The target was a GntR family transcriptional regulator from Streptomycetaceae. The site combined helical surfaces with loops, and mixed charged side chains with hydrophobic ones. The binder was a nanobody of 120 residues. All structures and binding effects here were computed, and none was measured.

The target sequence: MTVSQDDPRSAYEQVADDLRRRIASGALKAGQRLDGNAKMAERYGVAPMTIRHALDILRREQLIVSQQGRGTFVASDPVFADSAEEASTMADELGEIKAALELINSRLDRLETQVRERP

The starting nanobody: QVQLVETGGGLVQAGGSLRLSCAASGNISSILAMGWFRQAPGKQRELVAAILSGGGTQYADSVKGRFTISRDNTKGSVYLQMNSLKPEDTAVYYCAASVPGSPGFRMTYWGRGTQVTVSS

Predicted structure:
């Protein structure tokens, strides 16, 4: 497969999508070792850095894992997500901010009390 | 574009069985994965089972050994066989599908859901 210039997606997005399709179909099997970046770059008609970028994306998505000194492998347990996870992450971040604001307010209240109690 | 329609929900006594079906239509050749999610009142929607287009499966721990997901490759249909049902399985069950263009196997198409109620 080669990257299309008519596709609005970047080259690394097209490579990542093709690899996702191959993982889903079983053309790349769970536990299978991937070819090296140079070989994949030749096959896709892209620079080796483009392959590295696509693999970084798949690694963050937990579709592939790297083992130091052994190479990169297709993950055994892919992650399936729905859009609710994004909303939950935002809610968690807002909760952390709220907790920090409450702590700051509590510290301000203590300082204001200390100032009022001084003669 | 993909349309998903669930059938097979209903009321069943604890210990019983149900089989959910999901019919996919539209651009079904693009589907990377299909699965079932469920949402009980007051709870977040959770994965129940998923199946890759090549046949790999994954199950939530709470349903392993009781539920089986399967796929008819020729029809683009997905099934969930639910055995040894418990009152805790009561929820709306949604069929979902993942297609290219989203991160990972994120589910971007959803059915309207089918109610499953397990009485004690």
């Amino acid at each position: 497969m080669t990257v299309s210039q008519d596709d609005p997606r970047s080259a690394y997005e097209q490579v990542a999508d093709d690899l996702r399709r191959r993982i889903a179909s079983g053309a790349l099997k769970a536990g299978q070792r991937l070819d090296g970046n140079a070989k994949m770059a030749e096959r896709y008609g892209v620079a080796p850095m483009t392959i590295r970028h696509a693999l970084d994306i798949l690694r963050r998505e937990q579709l592939i894992v790297s083992q130091q000194g052994r190479g990169t492998f297709v993950a055994s347990d892919p992650v399936f997500a729905d859009s609710a996870e994004e909303a939950s992450t935002m809610a968690d971040e807002l909760g952390e901010i709220k907790a920090a604001l409450e702590l700051i307010n509590s510290r301000l209240d203590r300082l204001e009390t200390q100032v009022r109690e001084r003669p | 574009q993909v349309q998903l329609v669930e059938t097979g929900g209903g009321l069943v006594q604890a210990g019983g069985s149900l089989r959910l079906s999901c019919a996919a239509s539209g651009n079904i050749s693009s589907i990377l994965a299909m699965g079932w999610f469920r949402q009980a009142p007051g709870k977040q929607r959770e994965l129940v089972a998923a199946i890759l287009s090549g046949g790999g499966t994954q199950y939530a721990d709470s349903v392993k050994g009781r539920f089986t997901i399967s796929r008819d490759n020729t029809k683009g249909s997905v099934y969930l066989q639910m055995n040894s049902l418990k009152p805790e399985d009561t929820a709306v069950y949604y069929c979902a599908a993942s297609v290219p263009g989203s991160p990972g196997f994120r589910m971007t198409y959803w059915g309207r859901g089918t109610q499953v109620t397990v009485s004690s």

Residues are numbered sequentially along each chain, without an antibody numbering scheme. Every mutation was made in the nanobody, on the parent sequence, meaning the best design up to that point.

## Design 1: G104L

Gly104, in CDR3, hydrogen-bonded through its backbone to the target's Glu61. So here's the deal with the G104L variant: it was predicted to bind far worse. No reliable pose emerged. Glycine may have allowed a turn or a close approach that leucine could not.

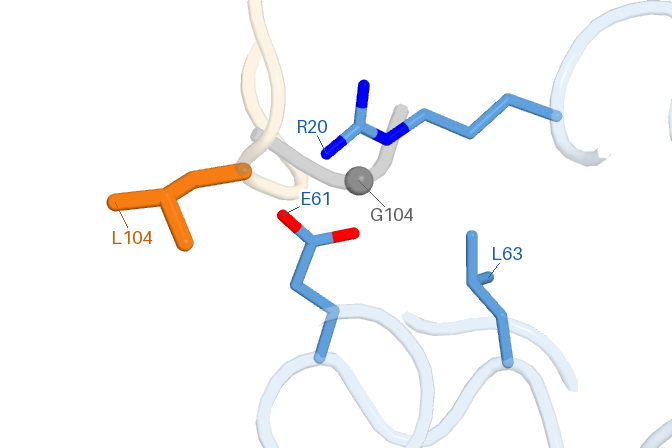
G104L laid onto the parent's pose near Arg20, Glu61 and Leu63, with the old side chain gray, the new one orange and target residues blue. Only one of the repeated predictions is pictured each time, with dashes for its possible hydrogen bonds; the text counts only contacts that most of the models share.

## Design 2: G54T

In CDR2, Gly54 shared a backbone-to-backbone hydrogen bond with the target's Ala24. Introducing G54T lowered predicted binding sharply. The complex could not be modeled with confidence, perhaps because branched threonine resisted the loop shape that bond required.

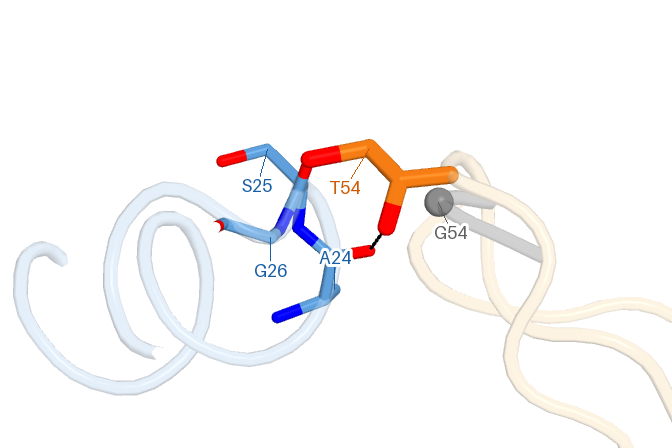
G54T beside the target's Ala24, Ser25 and Gly26.

## Design 3: L32V

Leu32, in CDR1, rested against the target's Arg21 and Ala24. One would expect the L32V variant to bind more weakly than the parent sequence. Valine kept Ala24 but lost Arg21, so leucine's extra reach probably mattered.

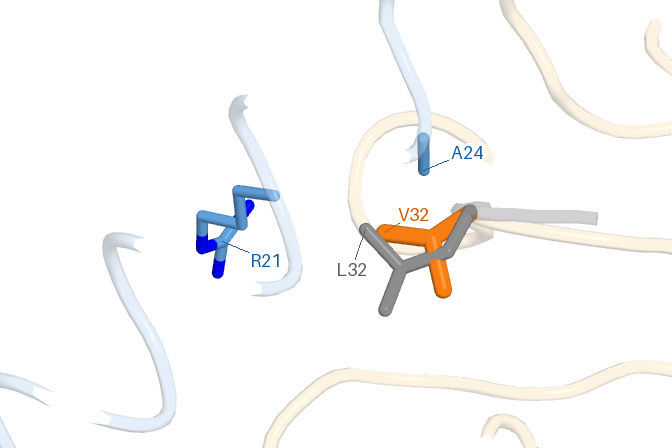
L32V with the target's Arg21 and Ala24.

## Design 4: R106G

Arg106, in CDR3, lay against the target's Glu86. R106G appeared highly detrimental to predicted binding. There was no trustworthy pose to inspect, but removing the side chain plausibly both cost contact surface and made the loop too flexible.

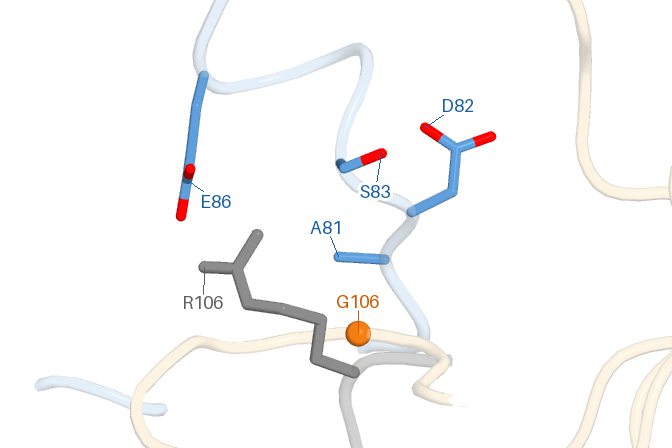
R106G laid onto the parent's pose near the target's Ala81, Asp82, Ser83 and Glu86.

## Design 5: L52D

Leu52, in CDR2, covered the target's Ala24 and Phe80. The modeling suggested that L52D greatly loosened binding. No convincing complex formed. Aspartate would have had to shed its water against two nonpolar residues, a likely penalty.

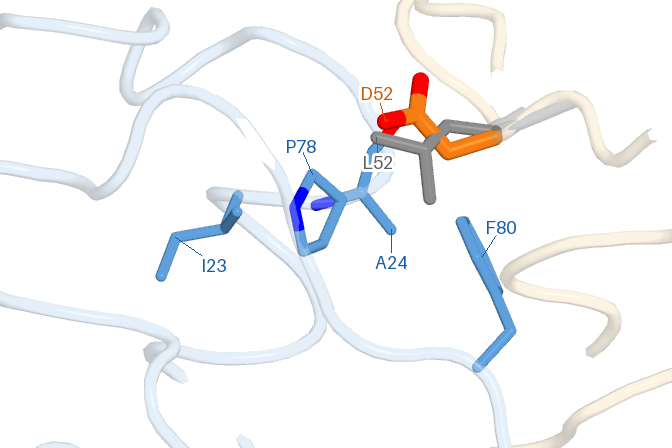
L52D laid onto the parent's pose near the target's Ile23, Ala24, Pro78 and Phe80.

## Design 6: R106F

R106F replaced the arginine next to the target's Glu86 with an aromatic ring. Here's the deal with this variant: its predicted binding was about the same, and the parent sequence stayed. Phenylalanine touched the target's Ala81, Ser83 and Glu86, and the nanobody's Phe37 also reached Ala81. Set beside the glycine result, this suggested that bulk could stand in for charge here.

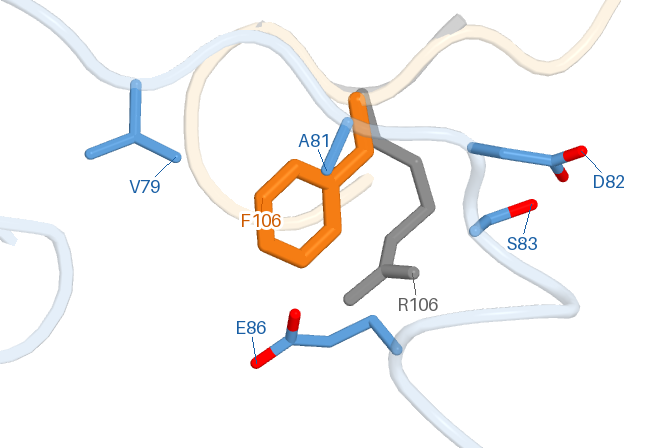
R106F with the target's Val79, Ala81, Asp82, Ser83 and Glu86.

## Design 7: S53T

Ser53, in CDR2, hydrogen-bonded to the backbone of the target's Ala24. Introducing S53T left predicted binding essentially intact, and it was not carried forward. Threonine kept the bond, presumably because it too offers a hydroxyl. A new hydrogen bond from the nanobody's Trp110 to the target's Ser83 brought no clear benefit.

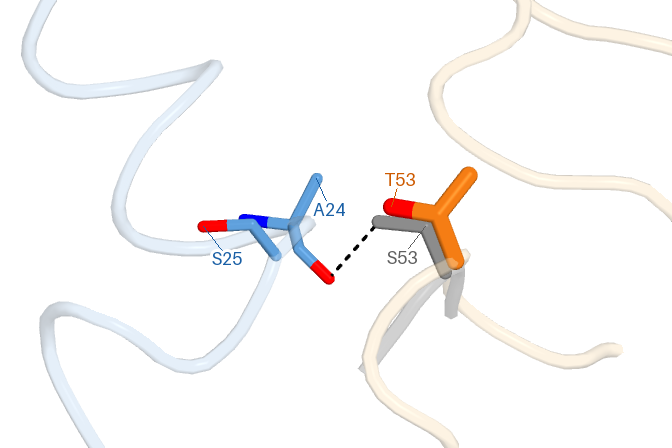
S53T beside the target's Ala24 and Ser25.

## Design 8: P103F

Pro103, in CDR3, leaned on the target's Glu61. One would expect the P103F variant to bind more tightly, and it became the parent sequence. The ring spread across the target's Arg60, Glu61, Ala87, Ser88 and Ala91. The nanobody's Pro100 gained contact with the target's Asp17, while its Phe105 lost the target's Ile23. The broader coverage probably outweighed that loss.

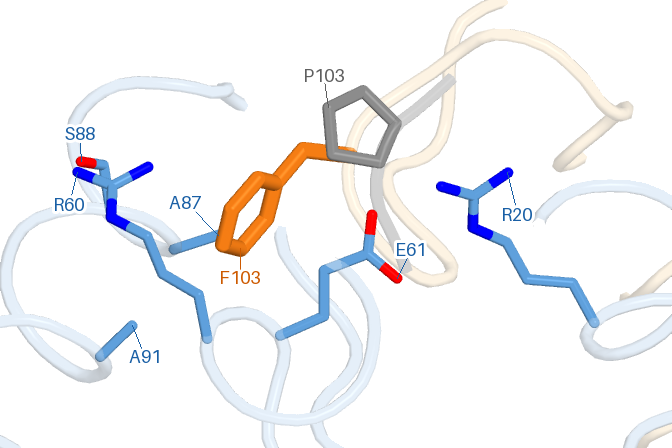
P103F among the target's Arg20, Arg60, Glu61, Ala87, Ser88 and Ala91.

## Design 9: G101H

The backbone of Gly101, in CDR3, hydrogen-bonded to the target's Asp17. G101H appeared detrimental to predicted binding. Histidine only grazed Asp17, although the nanobody's Phe103 reached the target's Met90 and the backbone of its Met107 bonded to the target's Ser83. Adding a side chain may have pushed the loop into a less favorable shape.

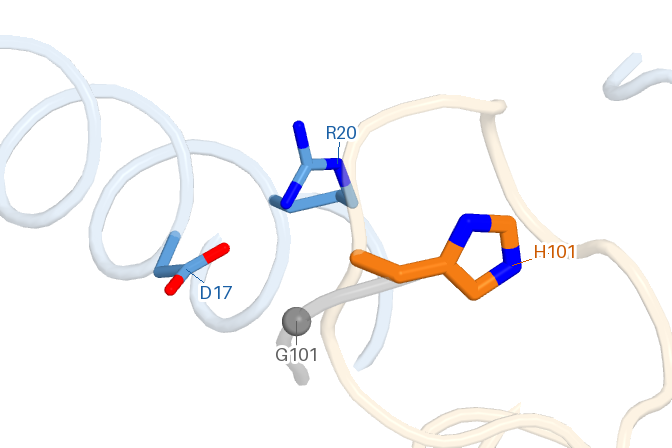
G101H near the target's Asp17 and Arg20.

## Design 10: S53D+G101L+G104R

S53D+G101L+G104R changed residues that hydrogen-bonded to the target's Ala24, Asp17 and Glu61, respectively. The modeling suggested that the combination loosened binding severely. No dependable pose was found, and no single mutation could be blamed, though both glycines had already seemed sensitive to replacement.

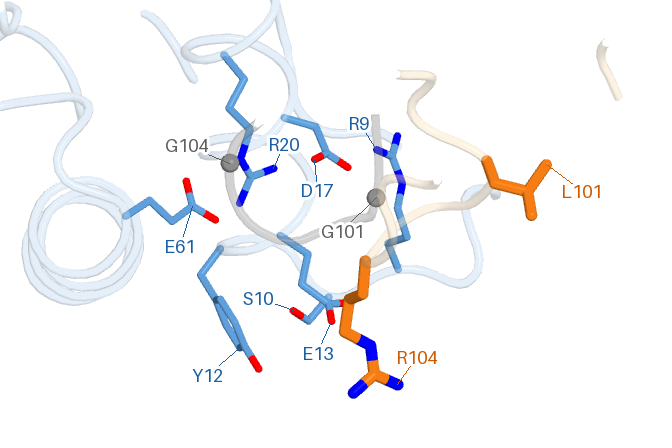
G101L and G104R laid onto the parent's pose near target residues including Glu13, Asp17, Arg20 and Glu61.

## Design 11: G54Q+G104H+F105R

In G54Q+G104H+F105R, the glycines being replaced bonded to the target's Ala24 and Glu61, while Phe105 nestled among its Ala24, Leu63, Pro78 and Phe80. So here's the deal: this variant was predicted to bind far worse. Its placement on the target was uncertain. Losing either glycine or putting a charge into a hydrophobic pocket could each have contributed.

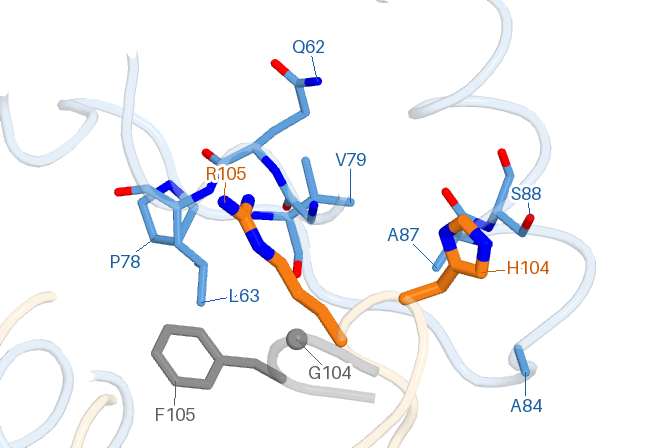
F105R and G104H laid onto the parent's pose near target residues including Glu61, Leu63 and Pro78.

## Design 12: P100I

Pro100, in CDR3, sat against the target's Asp17 and Arg21. Introducing P100I left predicted binding about where it was, so the parent sequence was retained. Isoleucine touched the same pair, and the nanobody's Phe105 and Arg106 picked up the target's Ile23 and Glu86, respectively. Proline's ring seemed dispensable here.

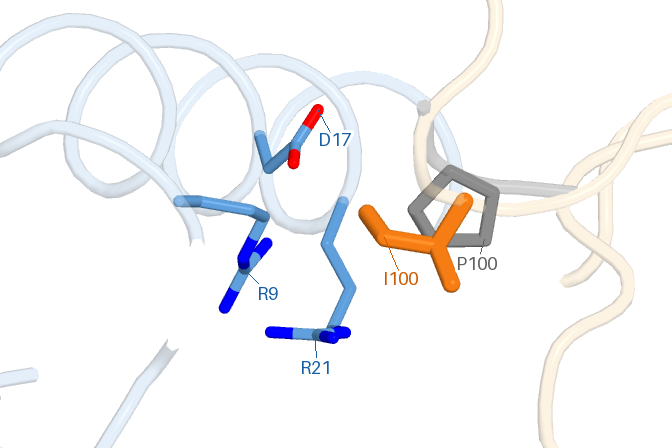
P100I with the target's Arg9, Asp17 and Arg21.

## Design 13: P100A+S102T+F103P

P100A+S102T+F103P reworked CDR3 and restored the original proline at 103. Beforehand, Pro100 met the target's Asp17 and Arg21, Ser102 skimmed its Arg20 and Glu61, and Phe103 covered the patch from Arg60 and Glu61 to Ala91. One would expect this variant to bind more tightly, and it became the parent sequence.

All three new residues touched the target only lightly. Elsewhere, the nanobody's Phe105 regained the target's Ile23, Arg106 formed a salt bridge with the target's Glu86, and the Met107 backbone bonded to the target's Ser83. The mutations may together have seated the rest of the loop better, but none could be credited alone.

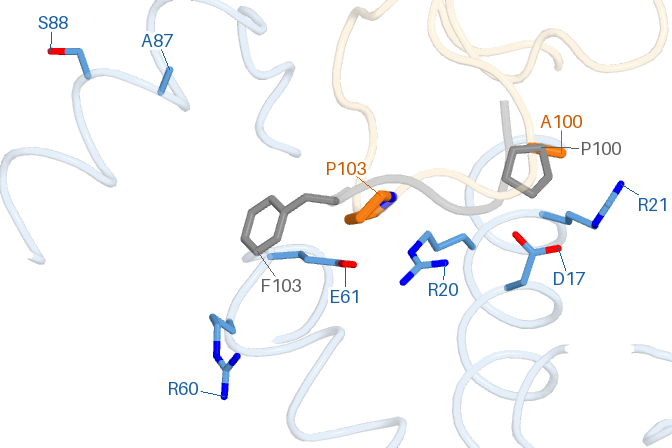
F103P and P100A near target residues including Asp17, Arg21, Arg60 and Glu61.

## Design 14: L52F

L52F enlarged the leucine that lay over the target's Ala24 and Phe80. It appeared detrimental to predicted binding. Phenylalanine kept both contacts and added the target's Pro78, while the nanobody's Phe105 reached the target's Arg20. These contacts did not explain the decline, though the ring may have fitted the space less comfortably.

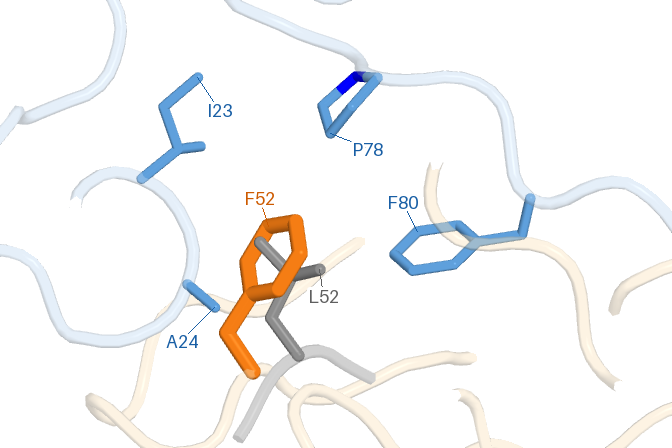
L52F with the target's Ile23, Ala24, Pro78 and Phe80.

## Design 15: G104Y

G104Y put a large ring on the glycine whose backbone bonded to the target's Glu61. The modeled complex suggested that it loosened binding greatly. Tyrosine kept the bond and leaned against Glu61, but the nanobody's Arg106 lost its salt bridge to the target's Glu86, and Met107 lost a hydrogen bond to the target's Ser83. New contacts with the target's Asp82 and Ala84 did not compensate. As with leucine, bulk here probably disturbed the loop.

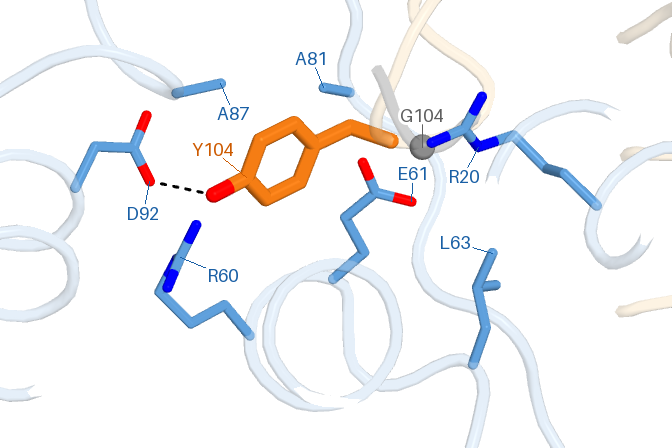
G104Y among target residues including Arg20, Arg60, Glu61 and Leu63.

## Design 16: Q58K

Gln58, in CDR2, rested on the target's Phe80. Here's the deal with the Q58K variant: it was predicted to bind better, and it became the parent sequence. Lysine kept Phe80, formed a salt bridge with the target's Asp77 and hydrogen-bonded to the backbone of its Pro78. The long carbon chain likely preserved the packing while delivering a positive charge to an acidic neighbor.

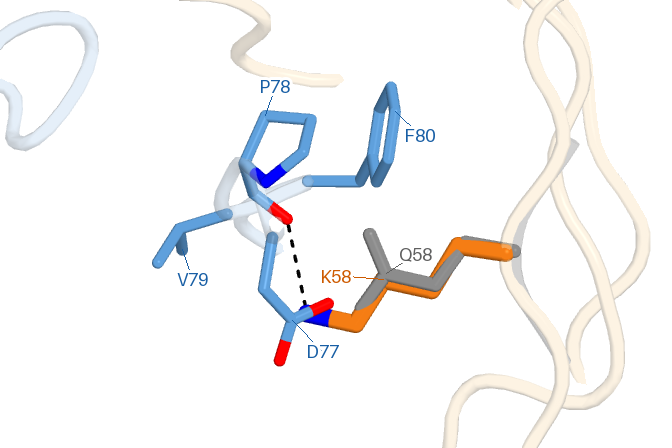
Q58K with the target's Asp77, Pro78, Val79 and Phe80.

## Design 17: F105Y

Phe105, in CDR3, filled a pocket lined by the target's Ile23, Ala24, Leu63, Pro78 and Phe80. Introducing F105Y lowered predicted binding. Tyrosine added hydrogen bonds to the backbones of the target's Ala24 and Ala81 but lost Ile23, and the nanobody's Lys58 lost its packing against the target's Asp77. The hydroxyl probably suited this greasy pocket poorly, even with a bonding partner.

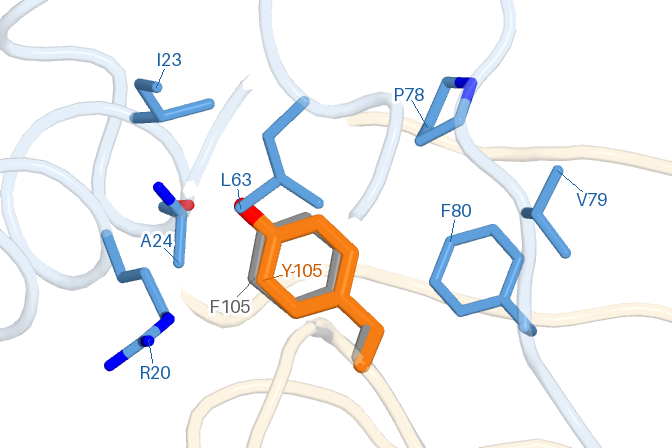
F105Y among target residues including Ile23, Ala24, Leu63, Pro78 and Phe80.

## Design 18: G101Y+G104Y+R106V

Before G101Y+G104Y+R106V, Gly101 brushed the target's Asp17, Gly104 bonded to its Glu61, and Arg106 paired with its Glu86. One would expect this variant to bind far more weakly. The tyrosines met the target's Arg9, Asp17, Glu61 and Ala87, and valine its Ser83 and Ala84. However, the Glu61 bond, the Glu86 salt bridge and the bonds from the nanobody's Met107 to Ser83 all disappeared. G104Y had been heavily penalized alone and might have been enough to explain this.

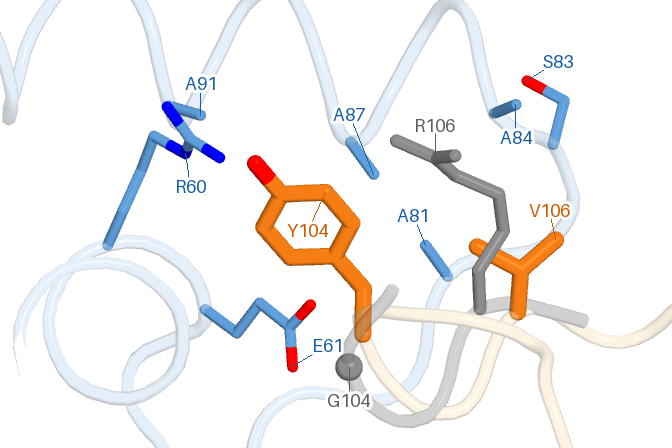
G104Y and R106V near target residues including Glu61, Ser83, Ala84 and Ala87.

## What the predictions favored

The best overall was design 16, which differed from the start by Q58K+P100A+S102T. It was predicted to bind far better than the starting nanobody, with moderate confidence in the modeled interface.

Its sequence: QVQLVETGGGLVQAGGSLRLSCAASGNISSILAMGWFRQAPGKQRELVAAILSGGGTKYADSVKGRFTISRDNTKGSVYLQMNSLKPEDTAVYYCAASVAGTPGFRMTYWGRGTQVTVSS

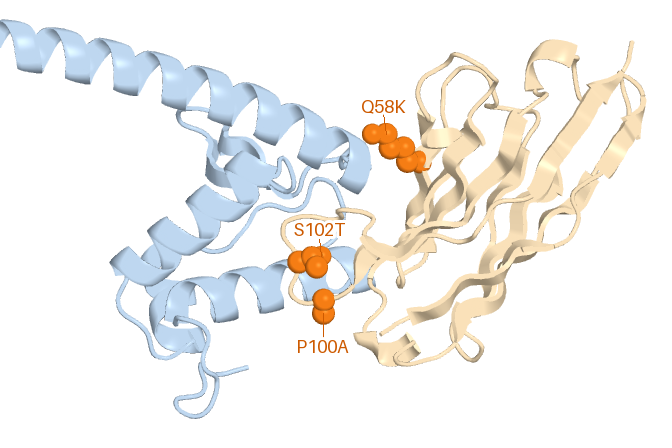
The whole final complex, with the target pale blue, the binder pale orange and the side chains that differ from the start as orange spheres.

The predictions favored a hydrophobic center around the target's Ala24 and Phe80, with phenylalanine at nanobody position 105 and leucines at 32 and 52. Around it, they favored a small hydroxyl-bearing residue at 53, lysine at 58 facing the target's Asp77, and a substantial side chain at 106, where arginine could pair with the target's Glu86. The nanobody's Arg45 salt bridge to the target's Asp82 and the Met107 backbone bonds to its Ala81 and Ser83 also supported the modeled interface, though neither position was varied.

Positions 100 and 103 accepted different side chains and seemed best judged with the rest of their loop. The predictions argued against replacing the glycines at 54, 101 and 104, shortening Leu32, stripping the side chain from 106, putting a charge or a ring at 52, or adding a hydroxyl at 105. Extra contacts alone did not guarantee better predicted binding.